How do you grip a surface where greasy side chains lie among charged ones? This site, on an EnvC family murein hydrolase activator from Pseudomonadota, mixes leucines, a valine and aromatic rings with aspartates and arginines. Covering nonpolar groups is generally favorable, whereas stripping water from a charge is costly unless a partner replaces it.

The target sequence: DDARTKWDGVMISSSAGSQVHAVHGGRVVFADWLRGAGLLVILDHGNGFLSLYGHNQTLLKSAGDVVKAGESISTVGNSGGQDTPALYFAIRQQGHPSDPAQWCRAQG

The starting binder, a nanobody: EVKLVESGGGLVQPGGSLRLSCAASGSLSIFSVVGWYRQTPGKQRDLVADINYRGSTNYGDSVKGRFTISRDNTKNTVYLQMNSLKPEDTAVYYCYGQTWIDQDYWGQGTQVTVSS

Modelled complex:
Amino acid sequence: DDARTKWDGVMISSSAGSQVHAVHGGRVVFADWLRGAGLLVILDHGNGFLSLYGHNQTLLKSAGDVVKAGESISTVGNSGGQDTPALYFAIRQQGHPSDPAQWCRAQG
Amino acid sequence: EVKLVESGGGLVQPGGSLRLSCAASGSLSIFSVVGWYRQTPGKQRDLVADINYRGSTNYGDSVKGRFTISRDNTKNTVYLQMNSLKPEDTAVYYCYGQTWIDQDYWGQGTQVTVSS
Repeated sequence: DDARTKWDGVMISSSAGSQVHAVHGGRVVFADWLRGAGLLVILDHGNGFLSLYGHNQTLLKSAGDVVKAGESISTVGNSGGQDTPALYFAIRQQGHPSDPAQWCRAQG
Repeated sequence: EVKLVESGGGLVQPGGSLRLSCAASGSLSIFSVVGWYRQTPGKQRDLVADINYRGSTNYGDSVKGRFTISRDNTKNTVYLQMNSLKPEDTAVYYCYGQTWIDQDYWGQGTQVTVSS
């Protein structure tokens, strides 16, 4: 419905404080505040794939950490000026957005 | 708000060298890619060089082998070493950064003039 949800990313409604899980094993390349995304975690999965998790309440990982698929990496929030708790989730391939629906089910 | 500030431009003879610096007022880690573009009057900005978070670099065809981009994350600074300069390298050089959510940041530019 939302033009923002084409290939750039999706907002997934959830309760504040709900755990956010890595969709795939990887390495944390960014875990900090970013204007426009609030508290943001980014995982590098190799082969040009990244996953982005924005608007978090807390970050449970730091840049450089290695994570496994399904591992808790953050908690849902509304940081960065969101009205209601939700997770921003996006997948990038070689620096371009790709269809995040293929990856979204892990965040429930 | 992060700002990008260029320095090191100036007048140089053909065959000479310059090193441009771009100092960020905050952490470079917010950028998935940082680099340099240049512009001559009446033309759009052209990529000179960029470097991504993994350290992979890209260069414009006309500068390959002569220019080298690097960065120092502890100083939050991006460098462009320009060797074997030619008159056609004369341009305003802009520091550029793109954040993880595709926000673009530009410096104000520094003039490089290559002339006898």

Numbering is sequential along each chain and follows no antibody scheme. All structures, and every gain or loss in binding, are computed predictions that no measurement has confirmed.

Initially, the binder's CDR1 loop rests on target Phe30 and Leu34, CDR2 reaches target Asp44, and CDR3 covers nonpolar residues while pairing with target Arg92. Each trial alters the working design, the best so far.

## Trial 1: Position 101

Ile101Pro is predicted to impair binding severely. In CDR3, the isoleucine lies against target Leu34, Gly36 and Ala37; with proline, the binder cannot be placed reliably. Proline shortens the side chain's reach and constrains the backbone, and either could be responsible. Isoleucine stays.

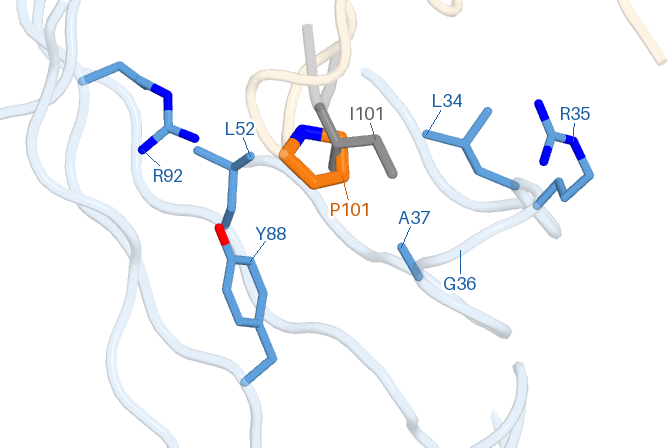
Ile101Pro is shown with the old side chain in gray, the new in orange, and target residues, including Leu34, Gly36 and Ala37, in blue. Dashes in these pictures mark polar contacts in a single prediction; the description keeps to bonds found in a majority of the models.

## Trial 2: Positions 53 and 105

With Tyr53Ile/Tyr105Trp, the modelled interface deteriorates sharply. In CDR2, Tyr53 contacts target Val29 and Leu50 and hydrogen-bonds to Asp44, whereas isoleucine, lacking ring and hydroxyl, only grazes Val29. In CDR3, Trp105 sits more fully against target Arg35 than tyrosine does, but binder Trp100 loses target Val29 and Phe30. The losses apparently outweigh the gain, and neither change is kept.

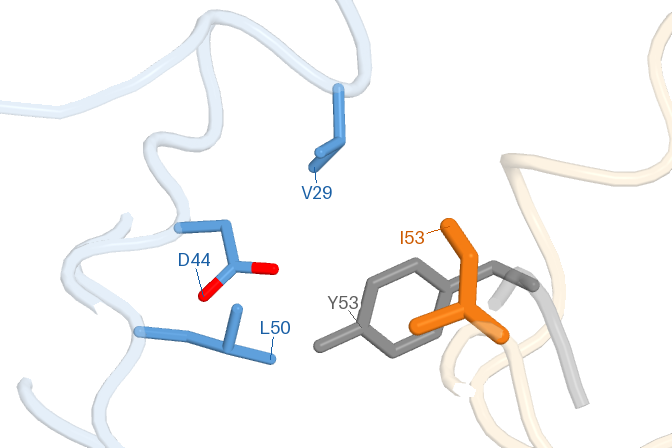
Tyr53Ile is shown with target Val29, Asp44 and Leu50.

## Trial 3: Positions 53 and 101

Tyr53Gln/Ile101Arg is expected to hurt greatly and is dropped. No dependable bound structure emerges. Glutamine removes a ring from target Val29 and Leu50, and arginine puts a charge where isoleucine meets target Leu34 and Ala37. Either could spoil nonpolar packing.

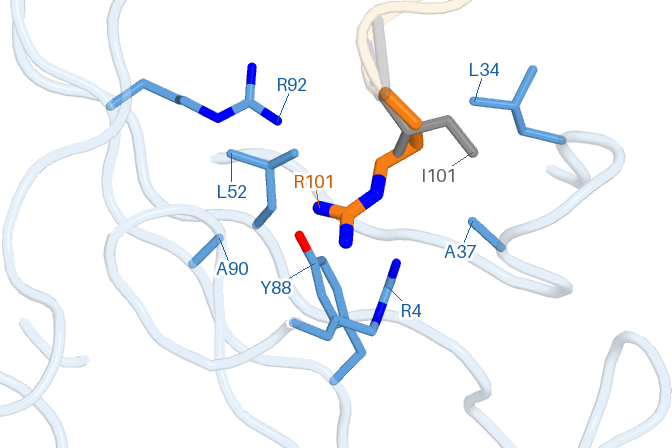
Ile101Arg is laid onto the earlier design's pose, near target Leu34, Ala37 and Arg92.

## Trial 4: Positions 99 and 102

Thr99Lys/Asp102Gly is predicted to impair binding heavily, so both CDR3 changes are discarded. Threonine touches target Leu34 and aspartate forms a salt bridge with target Arg92, but the variant's placement is too uncertain to read contacts from. A charge beside leucine, the missing bridge or a floppier loop might each contribute.

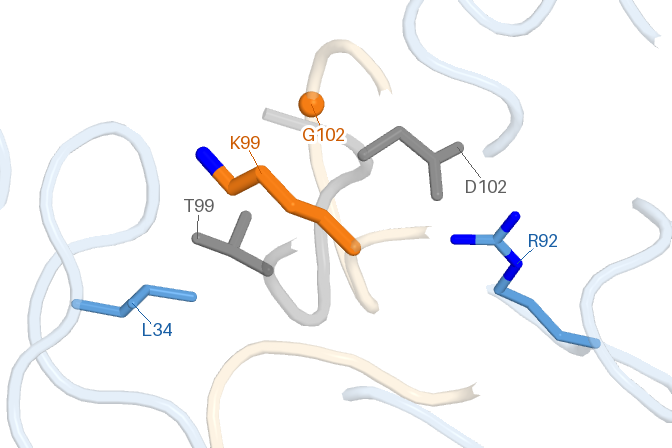
Thr99Lys/Asp102Gly appears with target Leu34 and Arg92.

## Trial 5: Position 30

Ile30Ala is expected to hurt. This CDR1 isoleucine nestles against target Phe30 and Leu34, which alanine's lone methyl group scarcely reaches. Both side chains are nonpolar, so the likely issue is size. Isoleucine is retained.

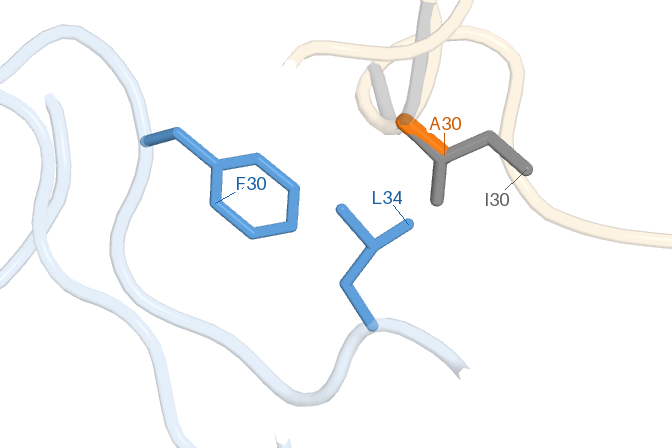
The binder's Ile30Ala is shown beside target Phe30 and Leu34.

## Trial 6: Positions 99 and 101

The modelled interface deteriorates with Thr99Asn/Ile101Thr. Both positions still meet target Leu34, but Thr101 gives up target Gly36 and Ala37, and binder Gln103 loses its hydrogen bond to the backbone of target Arg35. Smaller, more polar threonine may fill isoleucine's place poorly, though asparagine could share the blame. The starting sequence remains the working design.

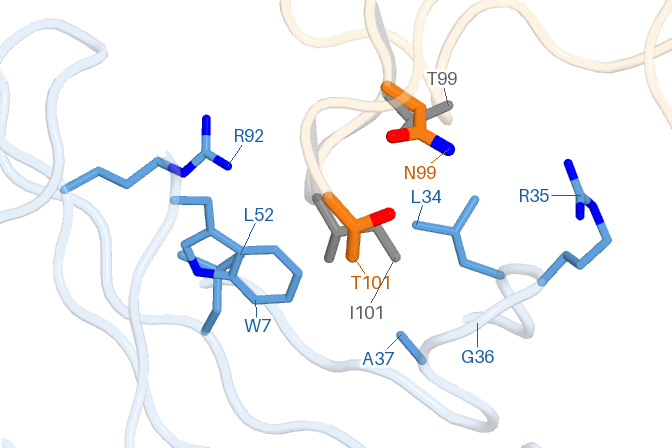
Thr99Asn/Ile101Thr is drawn with target Leu34, Arg35, Gly36 and Ala37.

## Trial 7: Positions 29 and 102

Ser29His/Asp102Tyr is predicted to improve binding, and both changes enter the working design. In CDR1, position 29 moves from target Phe30 to target Val29. Position 102 trades its salt bridge with target Arg92 for contact with Arg4, Trp7 and Asp8, including a hydrogen bond to Asp8. A broad ring with a polar tip plausibly suits this mixed loop.

The whole binder also shifts. Among other adjustments, its Ser27 meets target Phe30 and its Arg54 loses a salt bridge to target Asp44. Neither change can be credited alone.

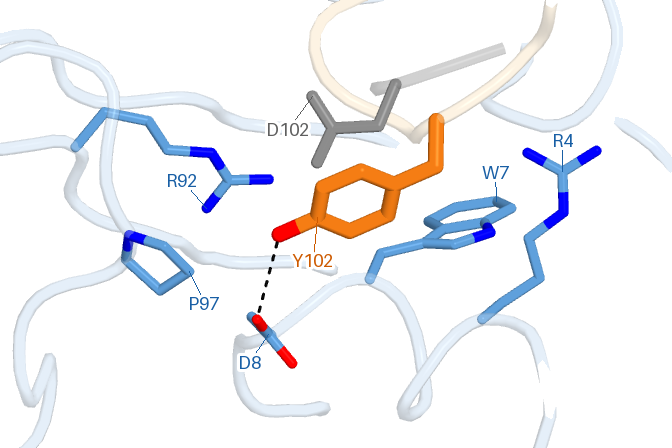
Asp102Tyr is shown among target Arg4, Trp7, Asp8 and Arg92.

## Trial 8: Positions 54 and 102

Arg54Leu/Tyr102Asp is expected to hurt and is not adopted. In CDR2, Arg54 rests on target Gly48 and hydrogen-bonds to Gln94, while leucine merely brushes target Asp44. Aspartate recovers the bridge to target Arg92 but forfeits Arg4, Trp7 and Asp8, and the binder shifts again. The bridge may be worth less than tyrosine's contacts, although the leucine clouds the comparison.

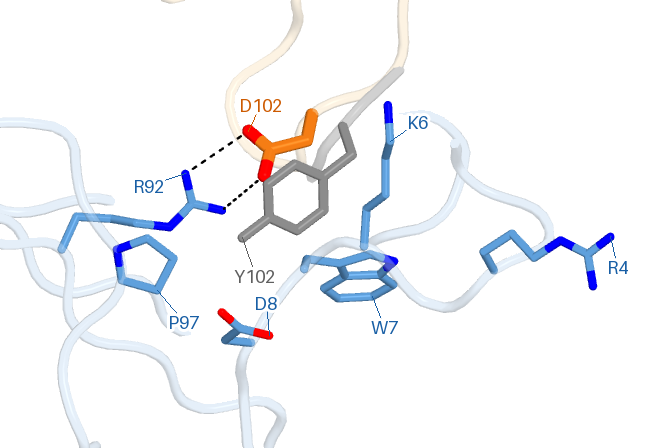
Tyr102Asp appears with target Arg4, Trp7, Asp8 and Arg92.

## Trial 9: Position 54

Arg54Ile leaves predicted binding about the same. Isoleucine only skims target Gly48 and Gln94, and binder Tyr53 exchanges hydrogen bonds to their backbones for one to target Asp44. Arginine's charge thus seems dispensable, or its loss is compensated. With nothing gained, Arg54 stays.

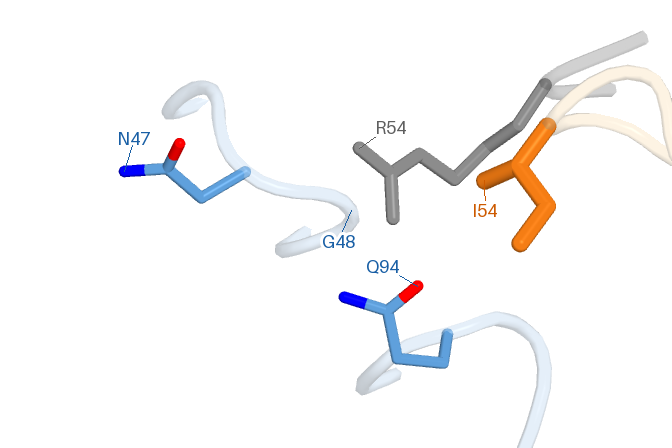
Arg54Ile is shown near target Asn47, Gly48 and Gln94.

## Trial 10: Positions 29 and 101

With His29Val/Ile101Val, the modelled interface deteriorates greatly, and the pair is set aside. The CDR1 valine keeps histidine's contact with target Val29 and adds Phe30, which binder Ser27 loses. In the working design, Ile101 spans target Trp7, Leu34, Gly36, Ala37 and Tyr88. Valine, one carbon shorter, retains only Trp7 and Ala37, with a hydrogen bond from its backbone to Trp7. That shrunken contact is a plausible cause, though it is not isolated.

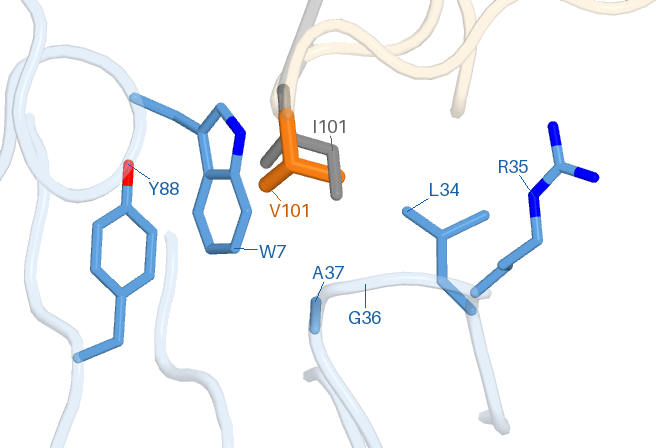
Ile101Val is drawn with target Trp7, Leu34, Ala37 and Tyr88.

## Trial 11: Position 54

Arg54Trp is expected to help and joins the working design. Where arginine meets target Gly48 and Gln94, tryptophan spreads across Gly48, Leu50, Gln93 and Gln94, although binder Tyr53 lets go of Gly48 and Gln94. Since isoleucine brings no gain here and leucine hardly reaches the target, the benefit probably comes from the broad, flat ring more than from greasiness alone.

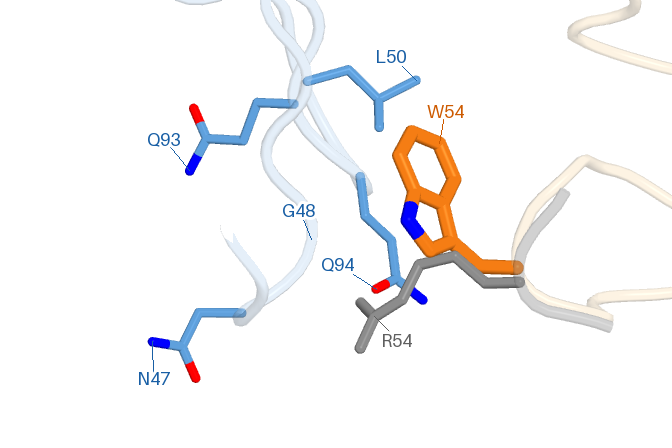
Arg54Trp is shown with target Gly48, Leu50, Gln93 and Gln94.

## Trial 12: Position 105

Tyr105Thr makes no appreciable difference to predicted binding. Tyrosine has only glancing contact with target Leu34 and Arg35, and threonine has no consistent partner, suggesting a peripheral position. The working design keeps tyrosine.

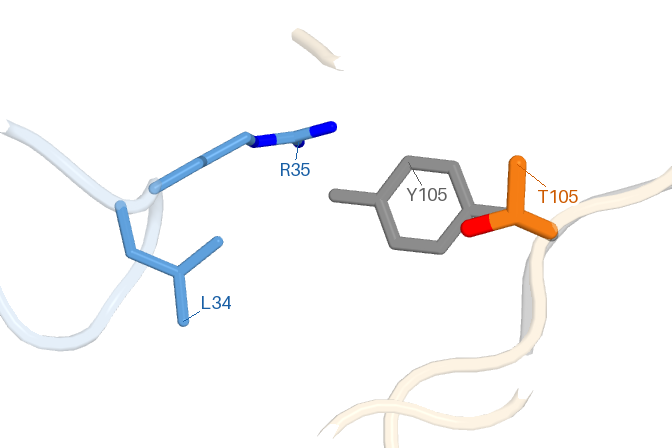
Tyr105Thr appears with target Leu34 and Arg35.

## Trial 13: Positions 30 and 53

Ile30Pro/Tyr53Ser is predicted to impair binding severely and is rejected. The original residues lean on target Phe30 and Leu50, respectively, while the variant finds no convincing placement. Proline may distort CDR1, and serine may leave a gap under CDR2.

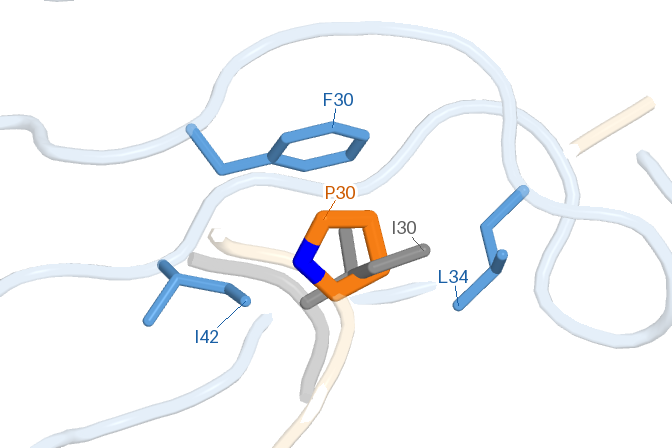
The binder's Ile30Pro is laid onto the earlier design's pose, beside target Phe30, Leu34 and Ile42.

## Trial 14: Position 53

Tyr53Ile alone is expected to hurt greatly, so tyrosine stays. Both side chains touch target Leu50, and the local contacts do not explain the result. Elsewhere, binder Ser27, Trp54 and Tyr102 lose packing against target Phe30, Gln93 and Asp8, respectively, while binder Thr99 and Ile101 gain contacts. Tyrosine may help seat the whole binder, which would fit the poor predictions for every variant replacing it.

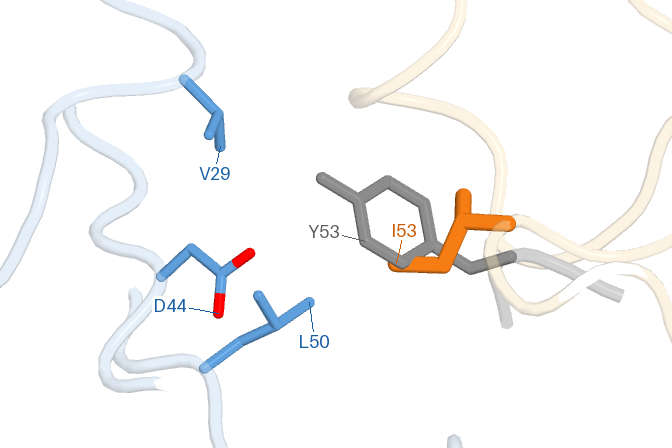
Tyr53Ile is drawn beside target Val29, Asp44 and Leu50.

## Trial 15: Positions 100 and 102

The modelled interface deteriorates sharply with Trp100Met/Tyr102Gly, and neither change is kept. Methionine preserves tryptophan's contacts with target Leu50, Leu52 and Arg92, along with the hydrogen bond from the binder's backbone to Arg92. Glycine, having no side chain, loses tyrosine's hold on target Arg4, Trp7 and Asp8 and may also loosen CDR3.

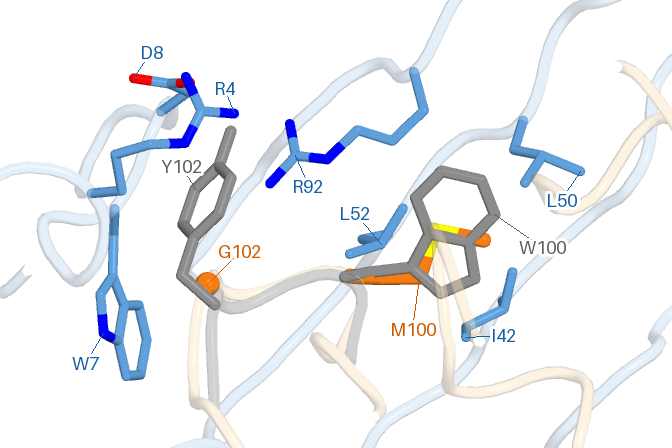
Trp100Met/Tyr102Gly is shown with target Arg4, Trp7, Asp8, Leu50, Leu52 and Arg92.

## Trial 16: Position 100

Trp100Met alone leaves predicted binding essentially unchanged, and tryptophan is retained. Methionine keeps target Leu50 and the backbone hydrogen bond to target Arg92. It no longer packs against Leu52 or Arg92, but binder Trp54 and Tyr102 close in on the latter. This tolerance points to Tyr102Gly as the main source of the loss in trial 15.

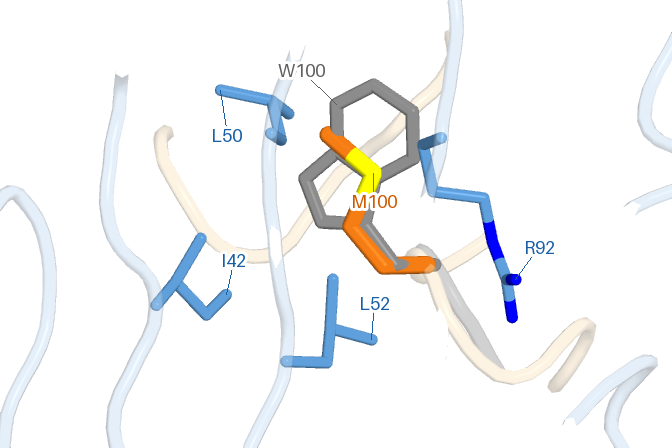
Trp100Met appears with target Ile42, Leu50, Leu52 and Arg92.

## What this target wants

The best design carries Ser29His/Arg54Trp/Asp102Tyr. It is predicted to bind far better than the start, and its interface is modelled with confidence.

Its sequence: EVKLVESGGGLVQPGGSLRLSCAASGSLHIFSVVGWYRQTPGKQRDLVADINYWGSTNYGDSVKGRFTISRDNTKNTVYLQMNSLKPEDTAVYYCYGQTWIYQDYWGQGTQVTVSS

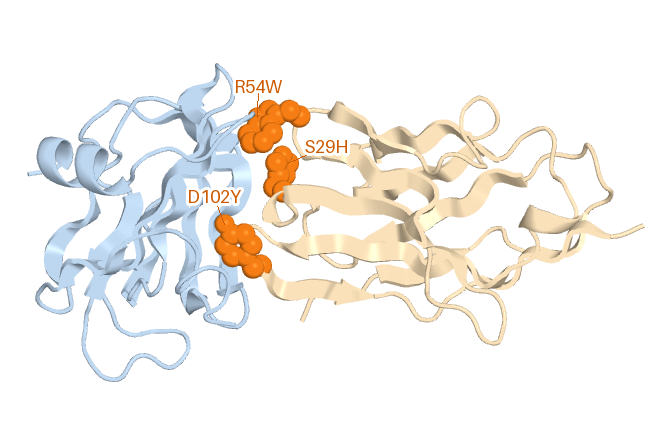
The final complex is shown with the target in pale blue, the binder in pale orange, and the Ser29His/Arg54Trp/Asp102Tyr side chains as orange spheres.

The predictions favor broad aromatic side chains where the target mixes polar and nonpolar groups: Tyr102 against target Arg4, Trp7 and Asp8, Trp54 across target Gly48, Leu50, Gln93 and Gln94, and Tyr53 on target Leu50. They also favor full-sized aliphatic residues, with binder Ile30 on target Phe30 and Ile101 among target Trp7, Leu34 and Tyr88. Binder position 100 accepts either tryptophan or methionine, position 105 appears to matter little, and the separate contribution of His29 is unknown.

The predictions argue against shrinking binder Ile30 or removing the rings at 53 and 102. They also disfavor proline at 101 and, on the weaker evidence of paired changes, proline at 30 and smaller or charged residues at 101. The starting salt bridges to target Asp44 and Arg92 need not be preserved, since the favored design has rings in place of both charged binder residues.